# Tuning an antibody Fv against a RelE/ParE family toxin

The target, a type II toxin-antitoxin system toxin from Candidatus Shapirobacteria: MPKWEVVYFQSARGEKFVKSFIDEQSLKAKGKYVGMIGFLSEYGPFLTERYTKKIRHDLYEIRITGREQLRVPYTVRGNKIILLHAFKKKTQKVPPKEIQVALSRLMTLNAH

The starting Fv: VH: QVQLVQSGAELKKPGASVKLSCKASGYNFSISFISWVKQATGQGLEWIGEIFLVFDVPYYNEKFKGRATLTADKSTSTAYMELRSLRSEDSAVYFCARSFGSGSLDIWGTGTTVTVSS VL: DIQMTQSPSSLSASVGDRVTITCKASDHIDEDLAWYQQKPGQAPRLLISGASNLETGVPSRFSGSGTGKDYTLTISSLQPEDFATYYCQQYYDDALTFGGGTKVEIK

The site on the toxin took in a helical face from L27 to Y43, loops at T48–Y51 and T65–Q69, and a basic patch of R63, R71 and K89. Antibody residues carry HC or LC, for heavy or light chain, and are numbered sequentially along each chain; residues without a prefix are the toxin's.

Every structure and every effect on binding here was computed by a predictive model, and none was measured. Each mutant was built on, and compared with, the best design so far, the working design.

## HC F100→L

We began in CDR-H3, where HC F100 rested against F39. In terms of binding, leucine presumably made the antibody inferior to the working design. The mutant could not be placed confidently on the toxin, suggesting that a flat ring mattered beside F39.

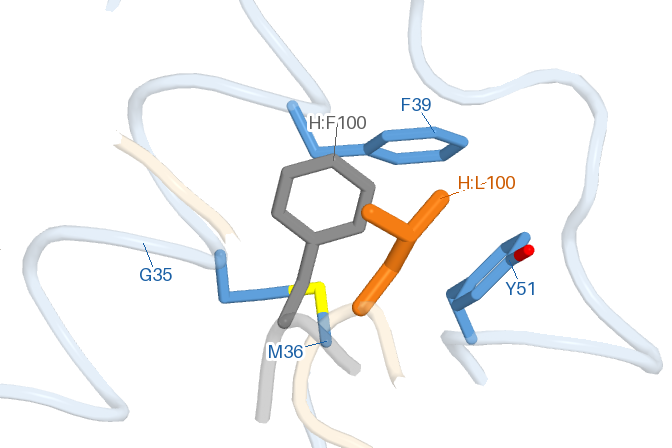
HC F100→L near M36, F39 and Y51, with the old side chain gray, the new one orange and toxin residues blue. Dashes in these pictures mark polar contacts in a single prediction; the text follows the consensus of the predictions, so the two can differ.

## HC F100→V

Next, the same ring on F39 gave way to valine. Applied to the working design, this was predicted to disfavor binding. Again no reliable pose emerged; valine is hydrophobic, but probably too short to fill in for phenylalanine.

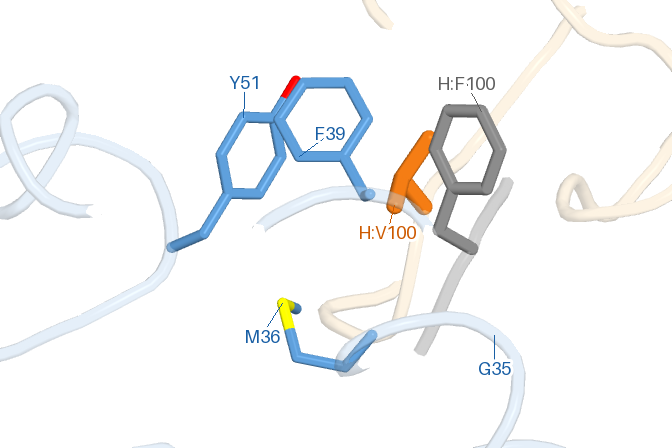
HC F100→V beside G35, M36, F39 and Y51.

## LC Y92→I

In CDR-L3, LC Y92 lay against Q69 and hydrogen-bonded through its backbone to G66 and Q69. Isoleucine made for a worse predicted binder. Its pose was uncertain, so we can only infer that losing the ring, or branching near the backbone, unsettled those bonds.

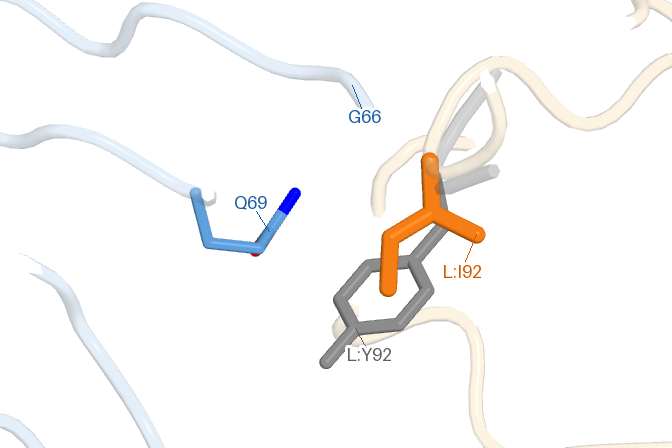
LC Y92→I with G66 and Q69.

## HC F100→I/LC N53→G

This mutant replaced both the ring on F39 and a CDR-L2 asparagine that touched E49. What the pair did to predicted binding was weaken it. There was no trustworthy pose to inspect. The result fitted the earlier losses at HC 100, though the glycine may have contributed.

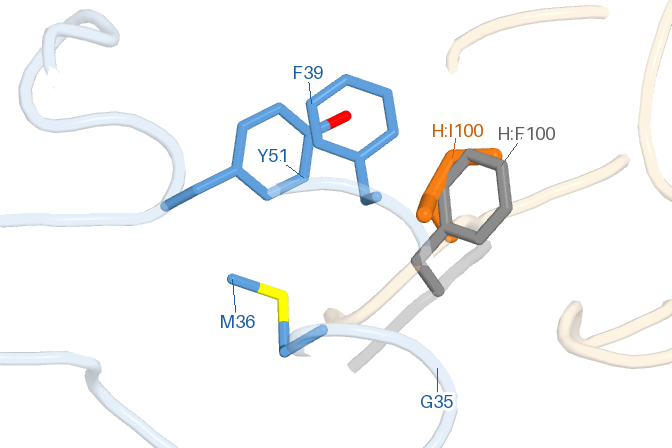
HC F100→I laid onto the earlier design's pose, near M36, F39 and Y51.

## HC S104→I/LC A95→T

Neither HC S104 in CDR-H3 nor LC A95 in CDR-L3 had a steady contact with the toxin. Changing both presumably made the antibody far superior, and this mutant became the working design.

HC I104 packed against R50 and Y51, and HC S102 also settled onto Y51, while HC D106 lost its hydrogen bond to that tyrosine. Covering an aromatic ring and an arginine's stem with a hydrophobic group is a plausible source of the gain. LC T95 still made no steady contact, but the mutations were never separated, so neither can take sole credit.

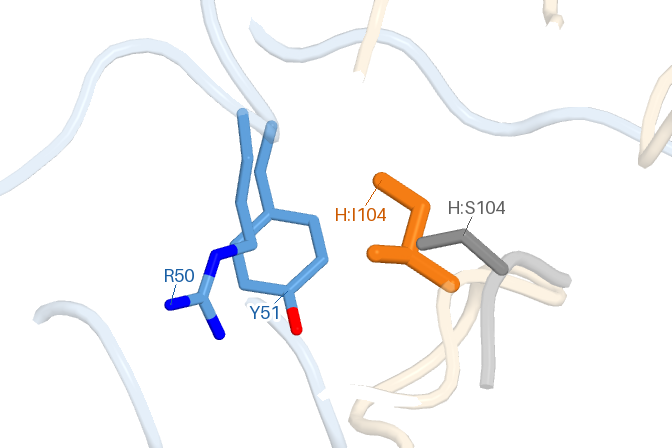
HC S104→I with R50 and Y51.

## LC N53→I

By now LC N53 was hydrogen-bonded to the backbone of E49. Isoleucine here was roughly binding-neutral in the prediction, and was not kept. It packed against E49, while HC F100 and HC S102 lost touch with Y51. The hydrogen bond seemed dispensable.

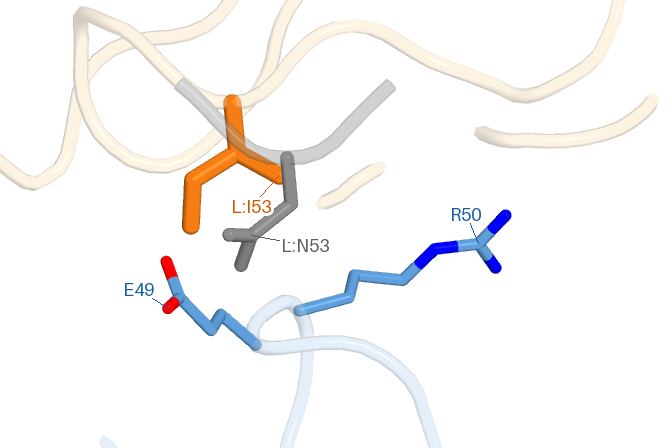
LC N53→I near E49 and R50.

## HC F33→W

Over in CDR-H1, HC F33 sat on G31 and K32 of the helix. Tryptophan made for a better predicted binder, and we carried it forward.

The larger ring kept those contacts and reached K28, although HC F55 came off G31. Glycine leaves a shallow spot on a helix, and neighboring lysines offer long aliphatic stems, a surface that probably suited the broad indole.

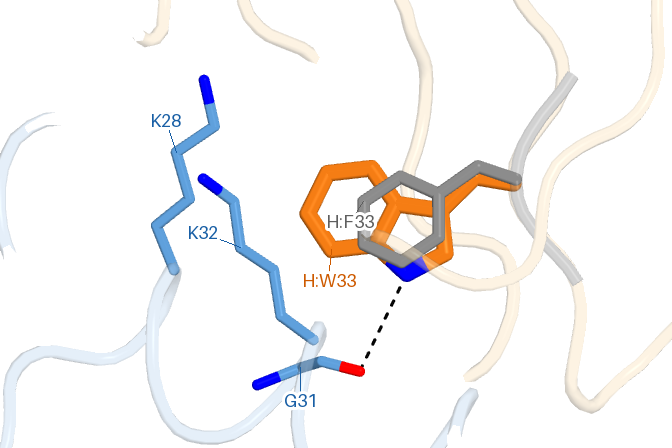
HC F33→W with K28, G31 and K32.

## HC G101→K

HC G101, in CDR-H3, only grazed K32 and M36. Lysine was predicted to weaken binding greatly. No dependable pose remained. A long cation may have been both crowded and repelled near K32, R50 and R63, or the loop may have needed glycine's flexibility.

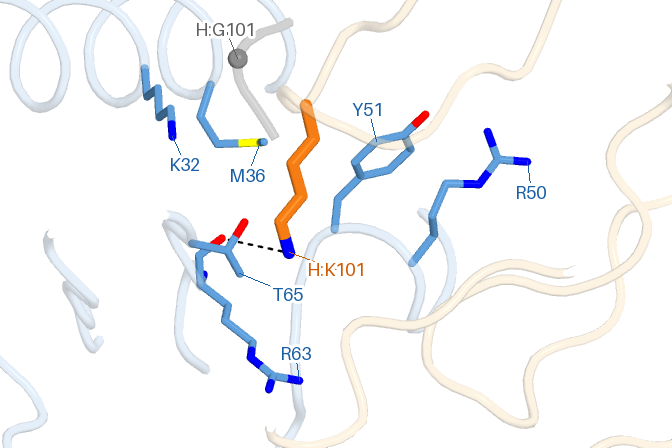
HC G101→K among K32, M36, R50, Y51, R63 and T65.

## LC D32→T

In CDR-L1, LC D32 formed a salt bridge with R63. Threonine presumably left the antibody on par with the working design, which stood. The new residue merely brushed T65, and HC F55 gained contact with K30 and G31. Perhaps LC D30, also paired with R63, made the lost bridge redundant.

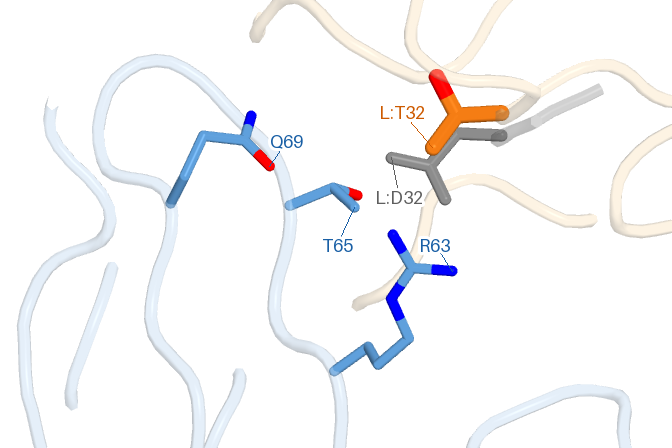
LC D32→T near R63, T65 and Q69.

## HC S102→L/LC D30→E

HC S102 touched Y51 and made a backbone hydrogen bond to T65. LC D30 formed salt bridges with R63, R71 and K89, plus a backbone bond to R63. Together, the mutations disfavored binding in the model.

HC L102 packed against Y51, I64 and T65 without the hydrogen bond. LC E30 kept the K89 bridge and touched Q92, but let go of both arginines. Either longer side chain might have fitted poorly; this mutant could not say which.

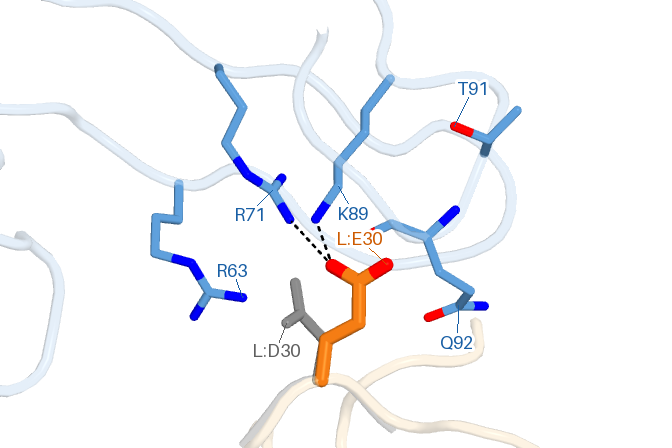
LC D30→E with R63, R71, K89 and Q92.

## HC Y59→N/LC Y92→F

HC Y59, in CDR-H2, lay along K28, while LC Y92 held G66 and Q69. This combination made for a worse predicted binder.

LC F92 preserved the tyrosine's contacts. HC N59 still touched K28 and added a hydrogen bond to it, yet HC W33 and LC D94 lost their packing there, and HC E50 its salt bridge. That pointed toward a disturbed K28 pocket, without clearing the light-chain mutation.

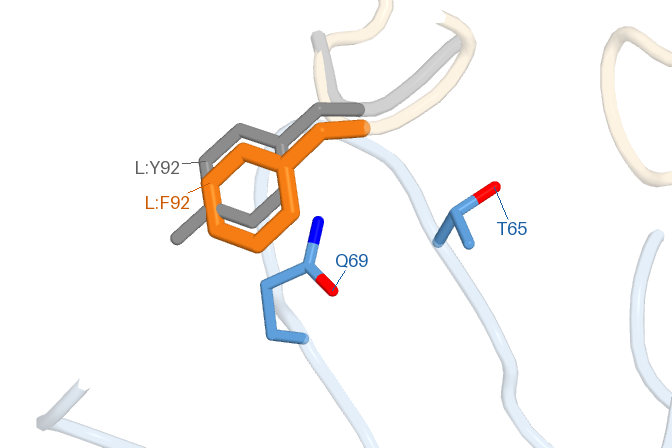
LC Y92→F beside T65 and Q69.

## HC W33→F/LC N53→T

Here HC W33, spanning K28, G31 and K32, went back to phenylalanine, and LC N53, bonded to the E49 backbone, became threonine. The computed effect was to weaken binding, so tryptophan stayed.

HC F33 no longer reached K28, and LC T53 simply packed on E49. Since tryptophan had helped on its own, the reversion was the likelier cause.

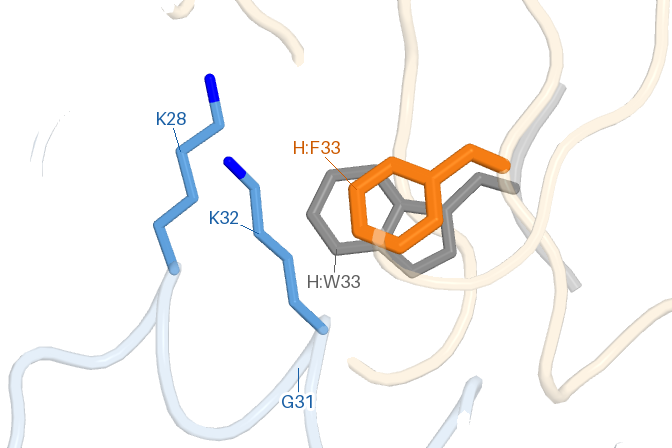
HC W33→F with K28, G31 and K32.

## LC D30→H

We returned to LC D30 and its bridges to R63, R71 and K89. Histidine presumably left the antibody about equal to the working design, and was not adopted.

It gave up those bridges and only skimmed Q69. Meanwhile LC D32 gained hydrogen bonds to G66 and Q69, and HC S102 and HC I104 slipped off Y51. The new bonds may have compensated, but evidently the aspartate was not essential in the model.

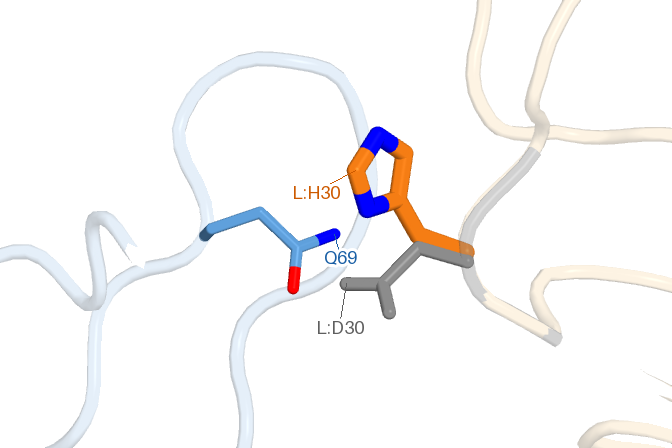
LC D30→H near Q69, with the old binder laid onto the new pose.

## HC S102→V

HC S102, with its Y51 contact and backbone bond to T65, was now changed alone. Valine was predicted to be about binding-neutral, so serine remained. It packed against M36 and Y51, perhaps trading the lost hydrogen bond for a little hydrophobic burial.

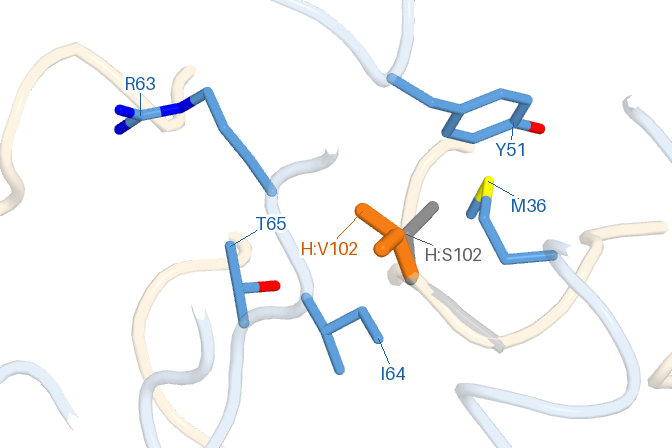
HC S102→V among M36, Y51, R63, I64 and T65.

## HC V54→L

In CDR-H2, HC V54 was making only glancing contact with V34. Leucine made for a better predicted binder and joined the working design.

Its own contact was just as faint, so direct packing did not explain the gain. However, HC F52 picked up G35, and HC F55 picked up K30 and G31. Leucine may have helped seat those rings on the helix.

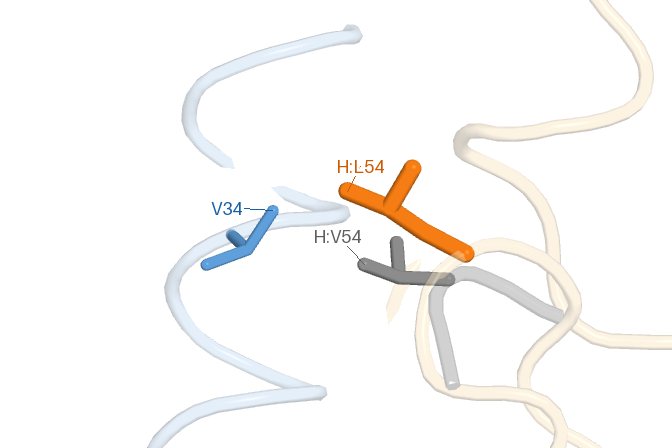
HC V54→L beside V34.

## HC Y59→G

This mutation removed the HC Y59 side chain that lay along K28. It weakened predicted binding. Glycine scarcely met the lysine, and LC D32 lost its packing on T65. As with the asparagine mutant, the likely lesson was that K28 benefited from a ring alongside it.

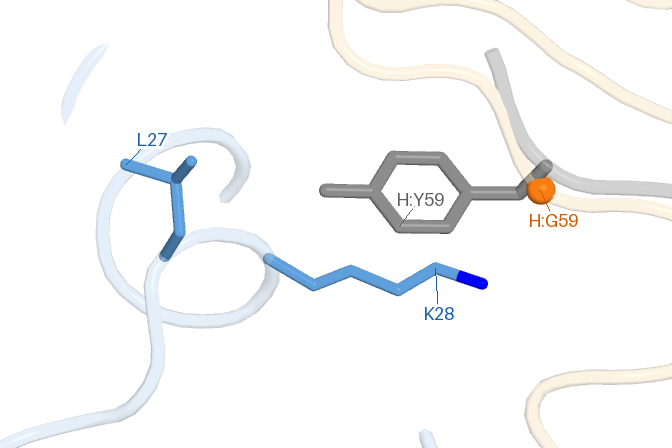
HC Y59→G near L27 and K28.

## HC F55→W

HC F55, in CDR-H2, covered L27, K30 and G31. Tryptophan presumably put the antibody on par with the working design, and we kept phenylalanine. The indole extended to V34 as well, but the smaller ring may already have covered the useful surface.

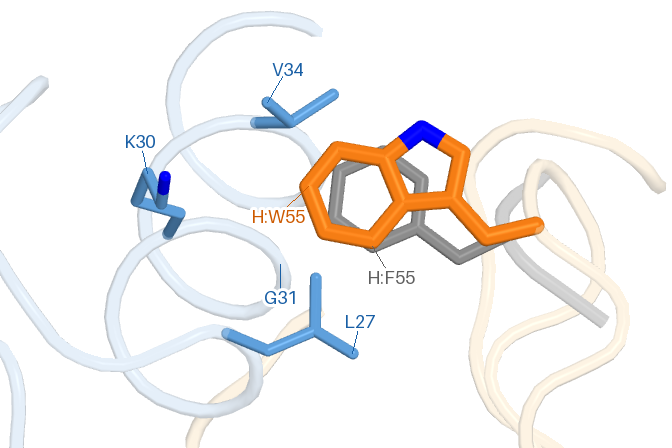
HC F55→W with L27, K30, G31 and V34.

## LC N53→I

In the current working design, LC N53 hardly touched E49. Isoleucine, tried on this newer background, was again computed to be about binding-neutral and was set aside. It packed against E49, apparently a peripheral contact worth little.

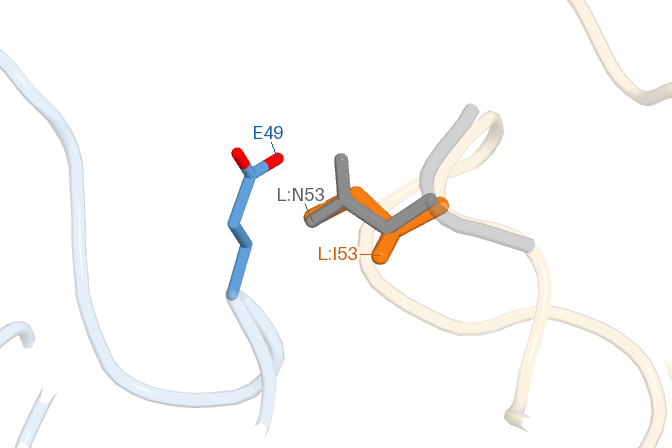
LC N53→I beside E49.

## The resulting design and the toxin's preferences

The best design overall carried HC F33→W/HC V54→L/HC S104→I/LC A95→T. It was predicted to bind far better than the starting Fv, with a confidently modelled interface.

Its sequence: VH: QVQLVQSGAELKKPGASVKLSCKASGYNFSISWISWVKQATGQGLEWIGEIFLLFDVPYYNEKFKGRATLTADKSTSTAYMELRSLRSEDSAVYFCARSFGSGILDIWGTGTTVTVSS VL: DIQMTQSPSSLSASVGDRVTITCKASDHIDEDLAWYQQKPGQAPRLLISGASNLETGVPSRFSGSGTGKDYTLTISSLQPEDFATYYCQQYYDDTLTFGGGTKVEIK

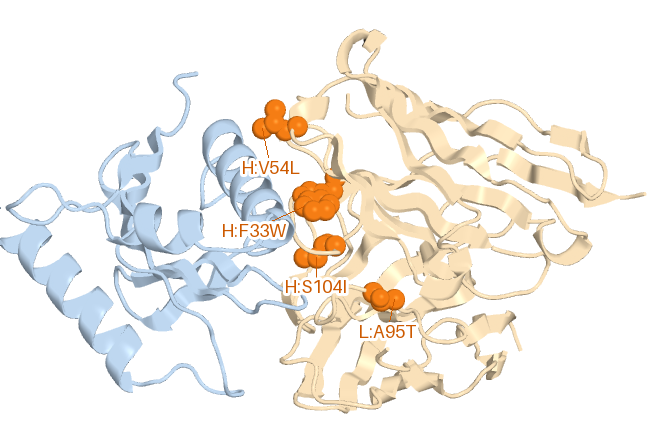
The whole final complex, with the toxin pale blue, the Fv pale orange and side chains that differ from the start as orange spheres.

So what did this toxin want? On the helix, the predictions favored aromatic cover: tryptophan at HC 33 across K28, G31 and K32, tyrosine at HC 59 along K28, and phenylalanine at HC 100 on F39. The rings at HC 52 and HC 55 completed that surface, with leucine preferred over valine between them at HC 54. Against R50 and Y51, the favored design had a hydrophobic isoleucine at HC 104, introduced together with LC T95. At the G66–Q69 loop, it kept the ring and backbone hydrogen bonds of LC Y92.

Acidic residues met the toxin's positive charges, with HC E50 and LC D94 at K28, and HC D106 and LC E55 at R50, though none of these was tested by mutation. The bridges from LC D30 or LC D32 could be given up, one residue at a time, at little predicted cost, and LC 53 tolerated isoleucine.

The predictions argued against aliphatic residues at HC 100, isoleucine at LC 92, shrinking the side chains around K28, and especially lysine in place of HC G101.